A phenylalanine sits among the strands of this site, its nonpolar ring sharing the surface with tyrosines and many acidic side chains. It belongs to the target, a DUF2283 domain-containing protein from Methanobacteriales, against which a 65-residue minibinder was altered step by step. Every structure and binding outcome described here came from computation, not experiment.

The target sequence: MILQFDEMENILIVTVIPIALRGGYVTMPVKADFEVDYKYDSKVDALFVHVKKDYEYDTSIELDNDIILDFDKKGVPVALELLNASRILKSPKYSLNVIRNIKMSIEVDEKSINLHLQMGVIIHNKNQTQSMDTFTSNDMGIPSIETELASA

The starting binder: DKEKEAEIAKLRGDIARIDVMYAHLKEVYDAGEEGTLDHRLTKIRLNLSVLRKANKQKRIAELQQ

The two are predicted to dock like this:
């Protein structure tokens, strides 16, 4: 069975993920796609990636002490905050002022919350793709969802 | 014991970093233009910092019981 949510302000949610089966029965995780923007605060080396719309913040999960994922009241991931961003992304601070092609994939299942972040930066006049992967336990019981967030 | 002391030290370090971030976000918020998306998002980040600090302080208190 395929369940697809209607678009809401250019948001498309697709709930067909066959590999997310639970106990041999089909469980259809919600998939959501949103457009994002970012803000980098070089004075504190913090990168904030957020959906381009107001959202009703609900809760946050610390995937690592310096990696914070924010969820809205529907359990949808809406923002990511990286503290010590230049260290985490292994990129000089100046490169984080002009970030391109942000892609952020968040996979929430019964056991874990997984984050993959990918972005383009310019280091020594060359385009580089920086990435970061992290995960944590889904101790809070956030409903299963797959979300892809991307910049225009 | 040693595990509790290590966790408390980590939490105190986390709180110190949250305080630094909060002060910066507060400057950005106070200088920001009301009605903009950036201003509203900065408010969310300020509130999040307050909640994160409170939760870590609560955890320290639990470990010291």
């Amino acid at each position: 069975m395929i369940l697809q949510f209607d678009e809401m302000e250019n948001i498309l949610i697709v709930t067909v993920i066959p590999i997310a089966l639970r106990g041999g029965y089909v469980t259809m995780p919600v998939k959501a796609d949103f457009e994002v923007d970012y803000k980098y605060d070089s004075k504190v080396d913090a990168l904030f990636v957020h959906v381009k719309k107001d959202y009703e913040y609900d809760t946050s999960i610390e995937l690592d002490n310096d990696i914070i994922l924010d969820f809205d009241k529907k359990g949808v991931p809406v923002a990511l905050e990286l503290l010590n961003a230049s260290r985490i992304l292994k990129s000089p601070k100046y490169s984080l002022n002009v970030i391109r092609n942000i892609k952020m994939s968040i996979e929430v299942d019964e056991k874990s919350i997984n984050l993959h972040l990918q972005m383009g930066v310019i280091i020594h006049n060359k385009n580089q793709t920086q990435s970061m992967d992290t995960f944590t336990s889904n101790d809070m019981g956030i409903p299963s969802i797959e979300t892809e967030l991307a910049s225009a | 014991d040693k595990e509790k002391e290590a966790e408390i030290a980590k939490l105190r370090g986390d709180i110190a970093r949250i305080d630094v971030m909060y002060a910066h976000l507060k400057e950005v918020y106070d200088a920001g233009e009301e009605g903009t998306l950036d201003h509203r998002l900065t408010k969310i980040r300020l509130n999040l910092s307050v909640l994160r600090k409170a939760n870590k302080q609560k955890r320290i208190a639990e470990l010291q019981q």

At the start, helix 1 of the binder laid M21 and H24 against the target's V44 and its neighbors. Helix 2 set L41 and R45 against that phenylalanine, F48, and I44 and L48 against the target's Y57. Salt bridges tied the binder's R40, R45, R52 and K56 to acidic target residues. Each candidate was made from the current lead, the best design up to that point, and compared with it.

When S49Y was introduced into helix 2 of the starting binder, predicted binding improved. The serine had made no steady contact, whereas the tyrosine packed against the target's E81. Its greater reach probably put an idle position to use, although contacts also shifted at the binder's M21 and L37. This candidate became the current lead.

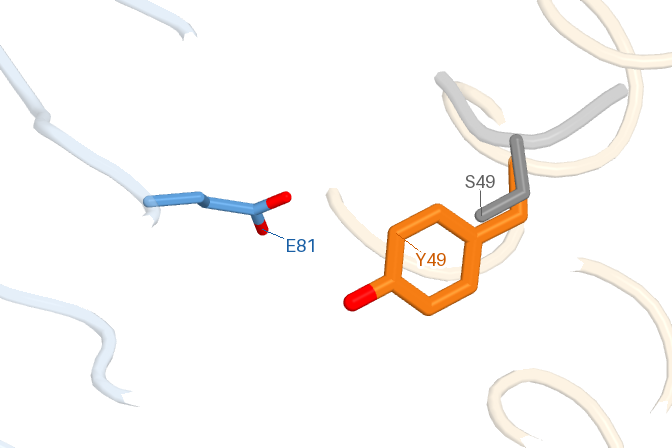
S49Y is shown near the target's E81, with the old side chain in gray, the new one in orange and target residues in blue. Each close-up shows one of several predicted models, with close polar atoms joined by dashes; some don't hold up in repeat predictions, and the text doesn't count them.

Introduced into helix 2, I44W gave a predicted affinity that was severely compromised. The isoleucine had only grazed the target's Y55 and Y57, and the tryptophan rested against Y57 alone. The large ring may have been hard to accommodate, though the contacts do not explain so steep a drop. I44 stayed.

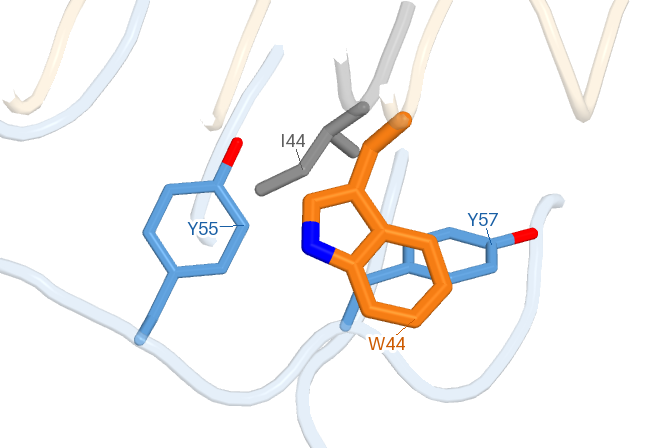
I44W is shown with the target's Y55 and Y57.

With R45E in place on helix 2, predicted binding fell sharply. The arginine had lain against the target's F48 and formed a salt bridge with E81. The glutamate still touched F48 and paired with the target's K39 instead, while the binder's Y49 lost its contact with E81. A negative charge near E81 plausibly cost more than the new pairing returned, and the change was discarded.

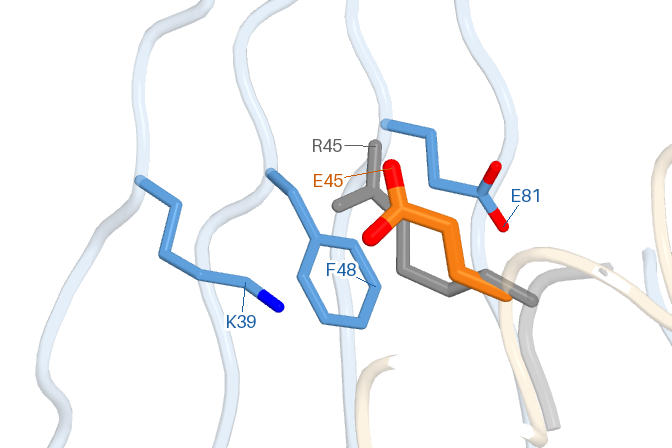
R45E is shown with the target's K39, F48 and E81.

Another change was made at the same position, R45G, and the outcome for predicted binding was a steep decline. The candidate could not be placed reliably on the target. Glycine offers nothing to replace the arginine's contacts with F48 and E81, and it tends to loosen a helix, so either effect could have contributed. The current lead stood.

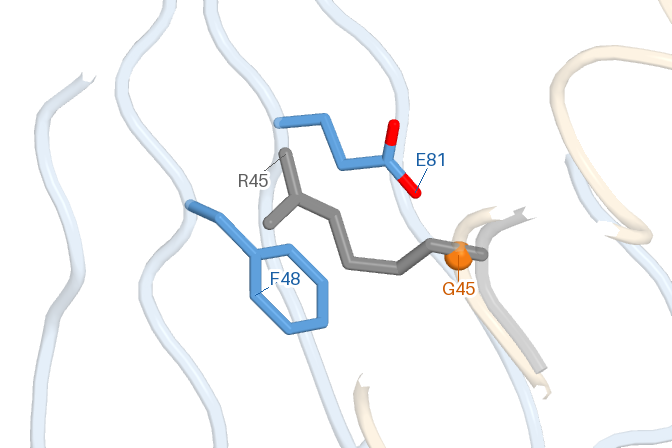
R45G is shown with the target's F48 and E81.

Computationally, the binder carrying R45F bound favorably compared with the current lead. The salt bridge to the target's E81 was gone, but the new ring settled against the target's F48, H50, A79 and E81, and the binder's Y49 moved from E81 to F48. Together, the substitutions at position 45 suggest that covering this patch with nonpolar bulk mattered more than supplying a charge. F45 was carried forward.

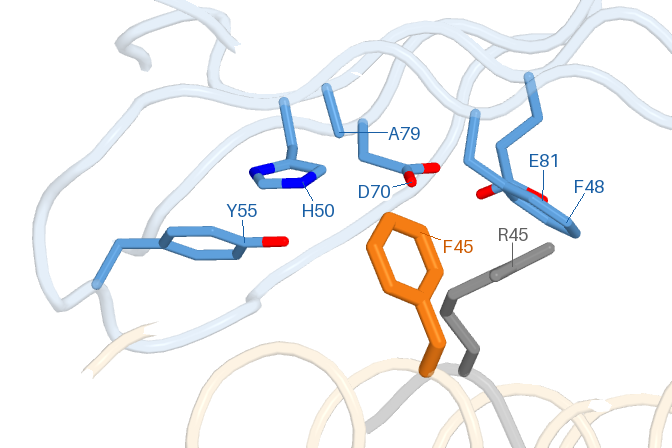
R45F is shown with the target's F48, H50, Y55, D70, A79 and E81.

When H24Q on helix 1 and R40N on helix 2 were introduced together, predicted binding was greatly weakened. The histidine had hydrogen-bonded to the target's D41 and leaned on K43, while the arginine had formed a salt bridge with the target's D54. With neutral amides at both positions, no dependable binding arrangement emerged. The loss cannot be assigned to either change alone, and neither was kept.

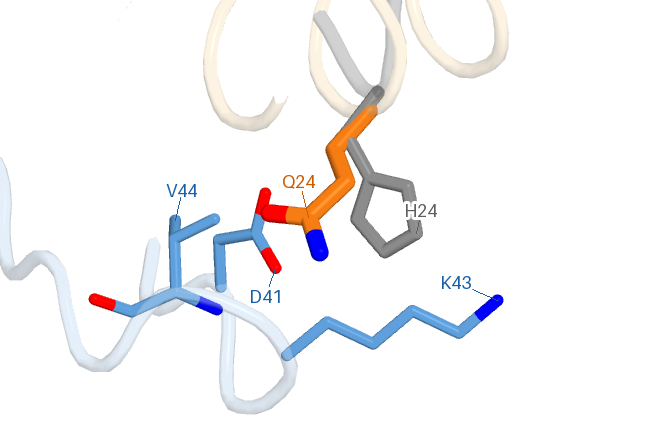
H24Q is shown with the target's D41, K43 and V44, the variant overlaid on the earlier design's pose.

Introduced into helix 2, L41R gave a much lower predicted affinity. The leucine had nestled against the target's H50 and Y55, but with arginine the binder's placement became uncertain. A long, charged side chain probably suited that spot poorly, especially with the target's K52 and K53 nearby. L41 was retained.

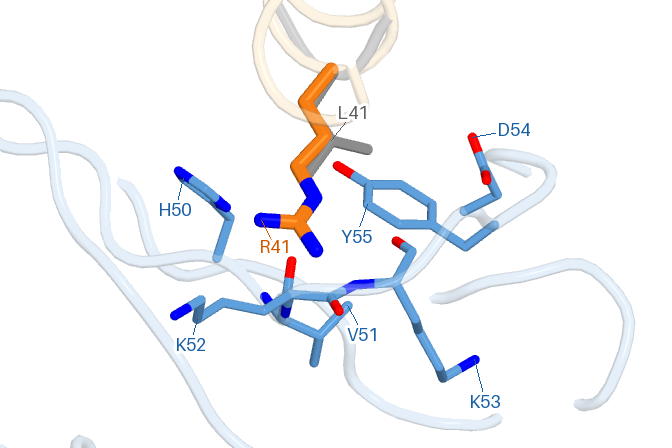
L41R is shown with target residues H50 through Y55, the variant overlaid on the earlier design's pose.

With D38L in place on helix 2, predicted binding dropped steeply. The aspartate had formed a salt bridge with the target's K39, and the leucine version yielded no trustworthy complex. Leucine is similar in shape but cannot balance a lysine's charge, which likely explains the loss. The aspartate stayed.

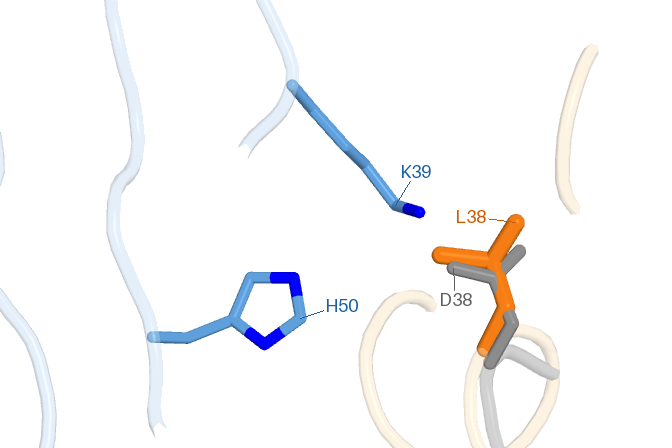
D38L is shown with the target's K39 and H50, the variant overlaid on the earlier design's pose.

A change was made to helix 1, R17P, and the outcome for predicted binding was a large decline. The arginine had paired with the target's D66 and rested on L83, whereas the proline version found no convincing position on the target. Proline lacks both the charge and the reach, and it may also have bent the helix. It was not adopted.

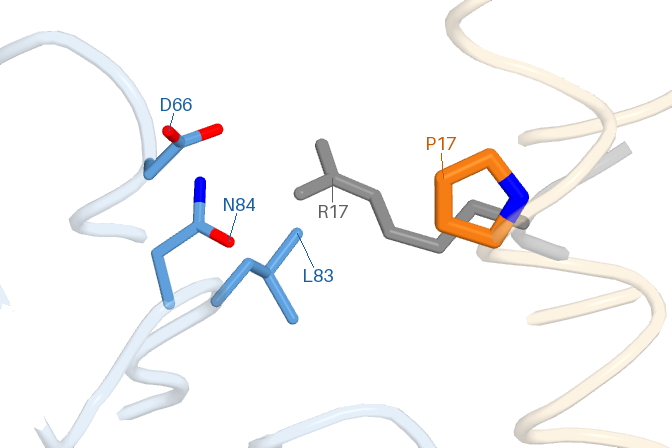
R17P is shown with the target's D66, L83 and N84, the variant overlaid on the earlier design's pose.

In the calculations, the binder carrying V50P on helix 2 bound more favorably than the current lead. Neither valine nor proline made steady contact with the target, but the binder shifted as a whole. Its L25 met the target's F48 and its H24 met V44, while V20, M21 and L37 each gave up a contact and D14 came close to the target's similarly charged E62. Proline may have reshaped the helix into a better fit, though these mixed effects leave the reason unclear. P50 joined the current lead.

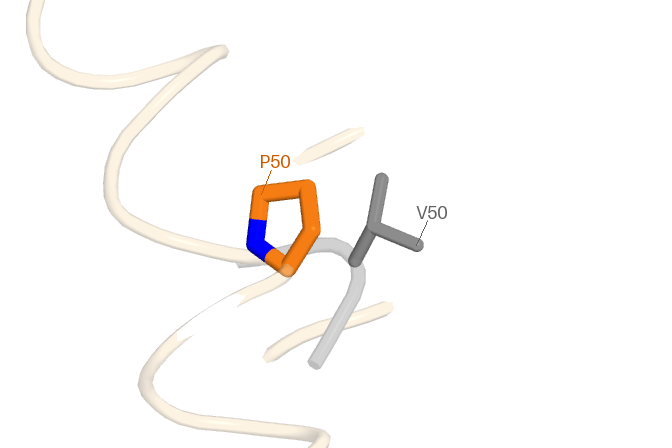
V50P is shown, with no target residue close enough to be drawn.

When R17D was introduced into helix 1, predicted binding weakened drastically. In the shifted arrangement the arginine had only brushed the target's N65, yet the aspartate version could not be positioned reliably. That light contact hardly accounts for the result. As with proline, losing a long, positive side chain near the target's D66 may have been the cause, here compounded by repulsion. R17 remained.

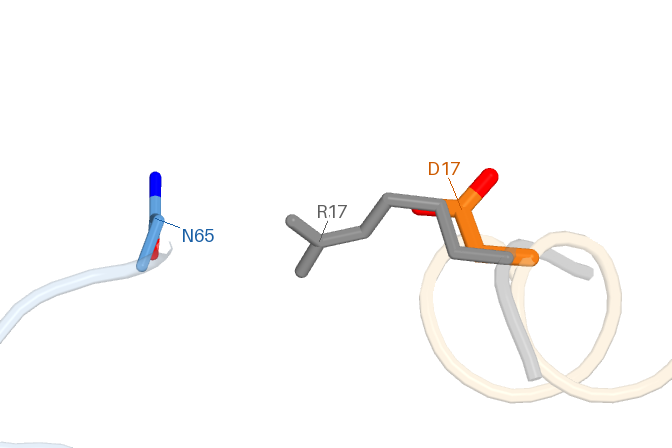
R17D is shown with the target's N65, the variant overlaid on the earlier design's pose.

Introduced into helix 2, R52K gave a predicted affinity that was essentially conserved. The arginine had packed on the target's I68 and formed salt bridges with D70 and E81. The lysine kept those bridges, trading I68 for contact with Y57 and a hydrogen bond to S60, while the binder's N55 and K56 lost polar contacts. Either long, positive side chain seemed adequate, and the current lead kept its arginine.

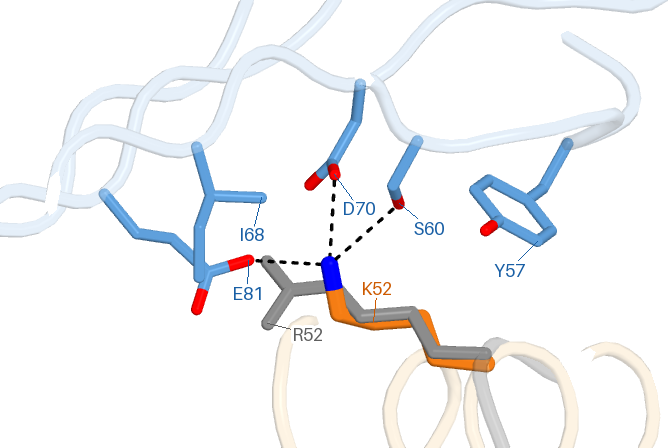
R52K is shown with the target's Y57, S60, I68, D70 and E81.

With T42S in place on helix 2, predicted binding fell. The threonine had hydrogen-bonded to the target's K39, but the serine made no lasting contact, and the binder's D38 also stopped packing against that lysine. Both side chains carry a hydroxyl, so threonine's extra methyl group may have held it in a useful orientation. New contacts elsewhere did not make up the difference, and T42 was kept.

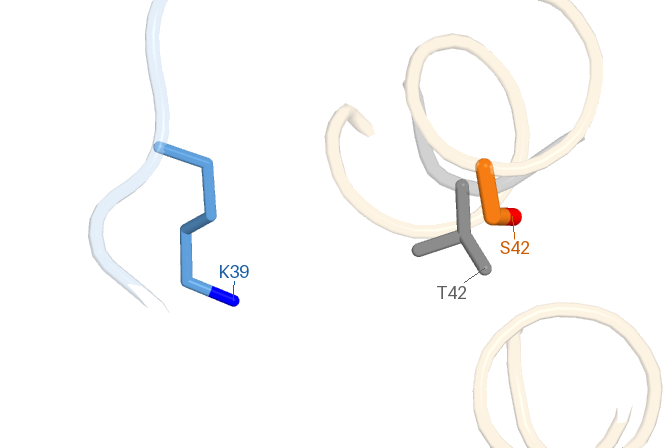
T42S is shown with the target's K39.

A change was made to helix 2, R52T, and the outcome for predicted binding was a severe decline. No credible complex was obtained. Threonine is short and neutral, so it could not reproduce the salt bridges to the target's D70 and E81 that arginine and lysine had both made. This points to charge and reach as the requirements at position 52. The current lead was unchanged.

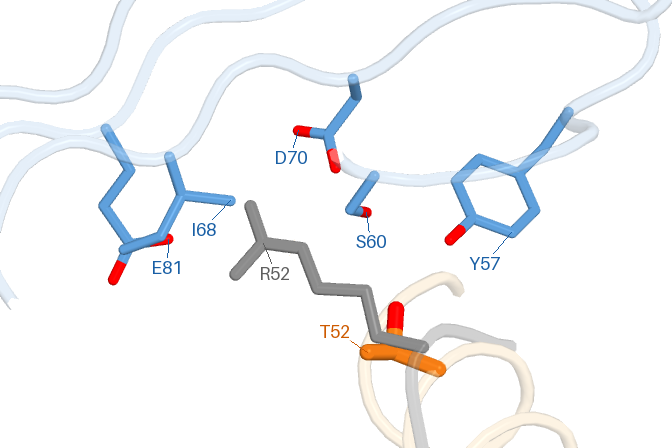
R52T is shown with the target's Y57, S60, I68, D70 and E81, the variant overlaid on the earlier design's pose.

Computationally, the binder carrying I44V on helix 2 bound comparably to the current lead. By then the isoleucine lay against the target's H50, and valine did the same. Set beside the tryptophan result, obtained before the binder shifted, this suggests that a compact, branched side chain was enough here. I44 stayed in place.

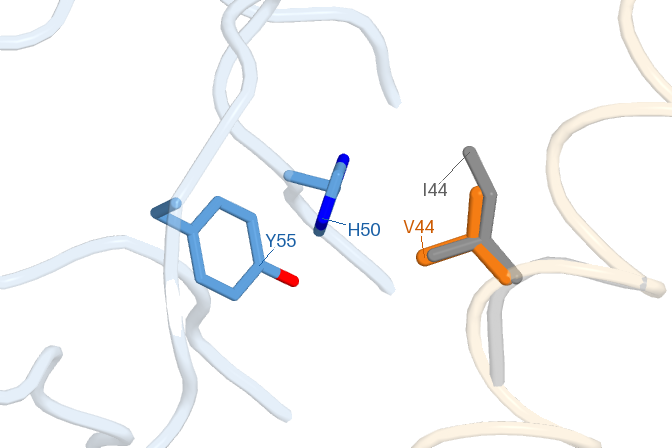
I44V is shown with the target's H50 and Y55.

When K10M on helix 1 and Y49L on helix 2 were introduced together, predicted binding was much weaker. The lysine had formed a salt bridge with the target's E62, and the tyrosine had both packed against and hydrogen-bonded to E81. The binder now sat differently, with methionine making no steady contact and leucine just skimming the target's L83. Each change removed a polar partner for a glutamate, but their separate costs are unknown. Both were dropped.

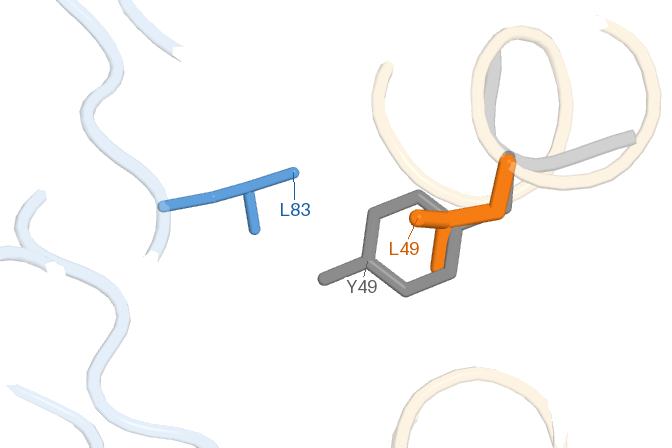
Y49L is shown with the target's L83, the old binder overlaid on the new pose.

Introduced together into helix 1, D14R and L25Q gave an improved predicted affinity. The aspartate had sat near the target's E62, negative beside negative, and the arginine turned that into a salt bridge. The glutamine kept the leucine's contact with the target's F48 while adding hydrogen bonds to K39 and D41. Both changes made chemical sense, but neither was tried alone, so the credit belongs to the pair. Both were carried forward.

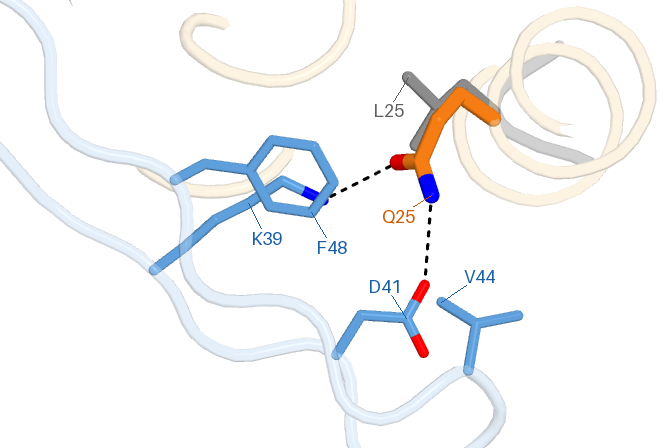
L25Q is shown with the target's K39, D41, V44 and F48.

That candidate was the best overall, combining D14R, L25Q, R45F, S49Y and V50P. It was predicted to bind far better than the starting design, with a confidently modelled interface.

The final binder: DKEKEAEIAKLRGRIARIDVMYAHQKEVYDAGEEGTLDHRLTKIFLNLYPLRKANKQKRIAELQQ

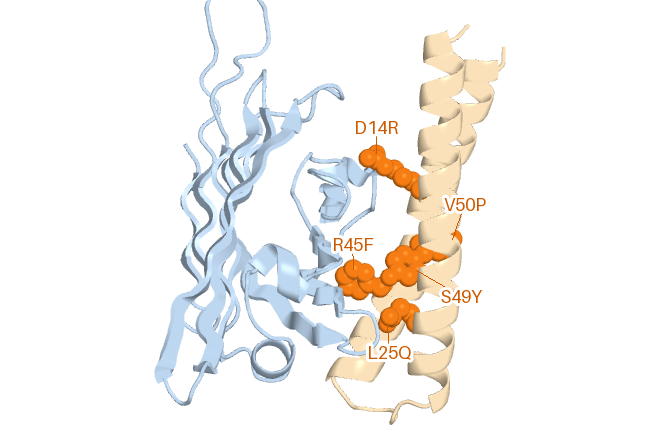
The whole final complex is shown with the target in pale blue, the binder in pale orange and the side chains that differ from the start as orange spheres.

For this target, the predictions favored a nonpolar center surrounded by well-matched polar partners. At the center, they favored an aromatic ring at binder position 45, over the target's F48, H50 and A79, flanked by leucine at 41 and isoleucine or valine at 44. Tyrosine at 49 suited the target's E81, and the binder's L48 and L51 covered Y57, though those leucines were never varied.

Around that center, the predictions favored arginine or lysine at binder position 52 for the target's D70 and E81, arginine at 17 for D66, and aspartate at 38 with threonine at 42 for K39. Arginine at 14 and glutamine at 25 were supported only as a pair, and proline at 50 appeared to help indirectly. They disfavored glutamate or glycine at 45, tryptophan at 44, arginine at 41, proline or aspartate at 17, and changes that stripped the target's K39, D70 or E81 of a partner without offering good packing in return.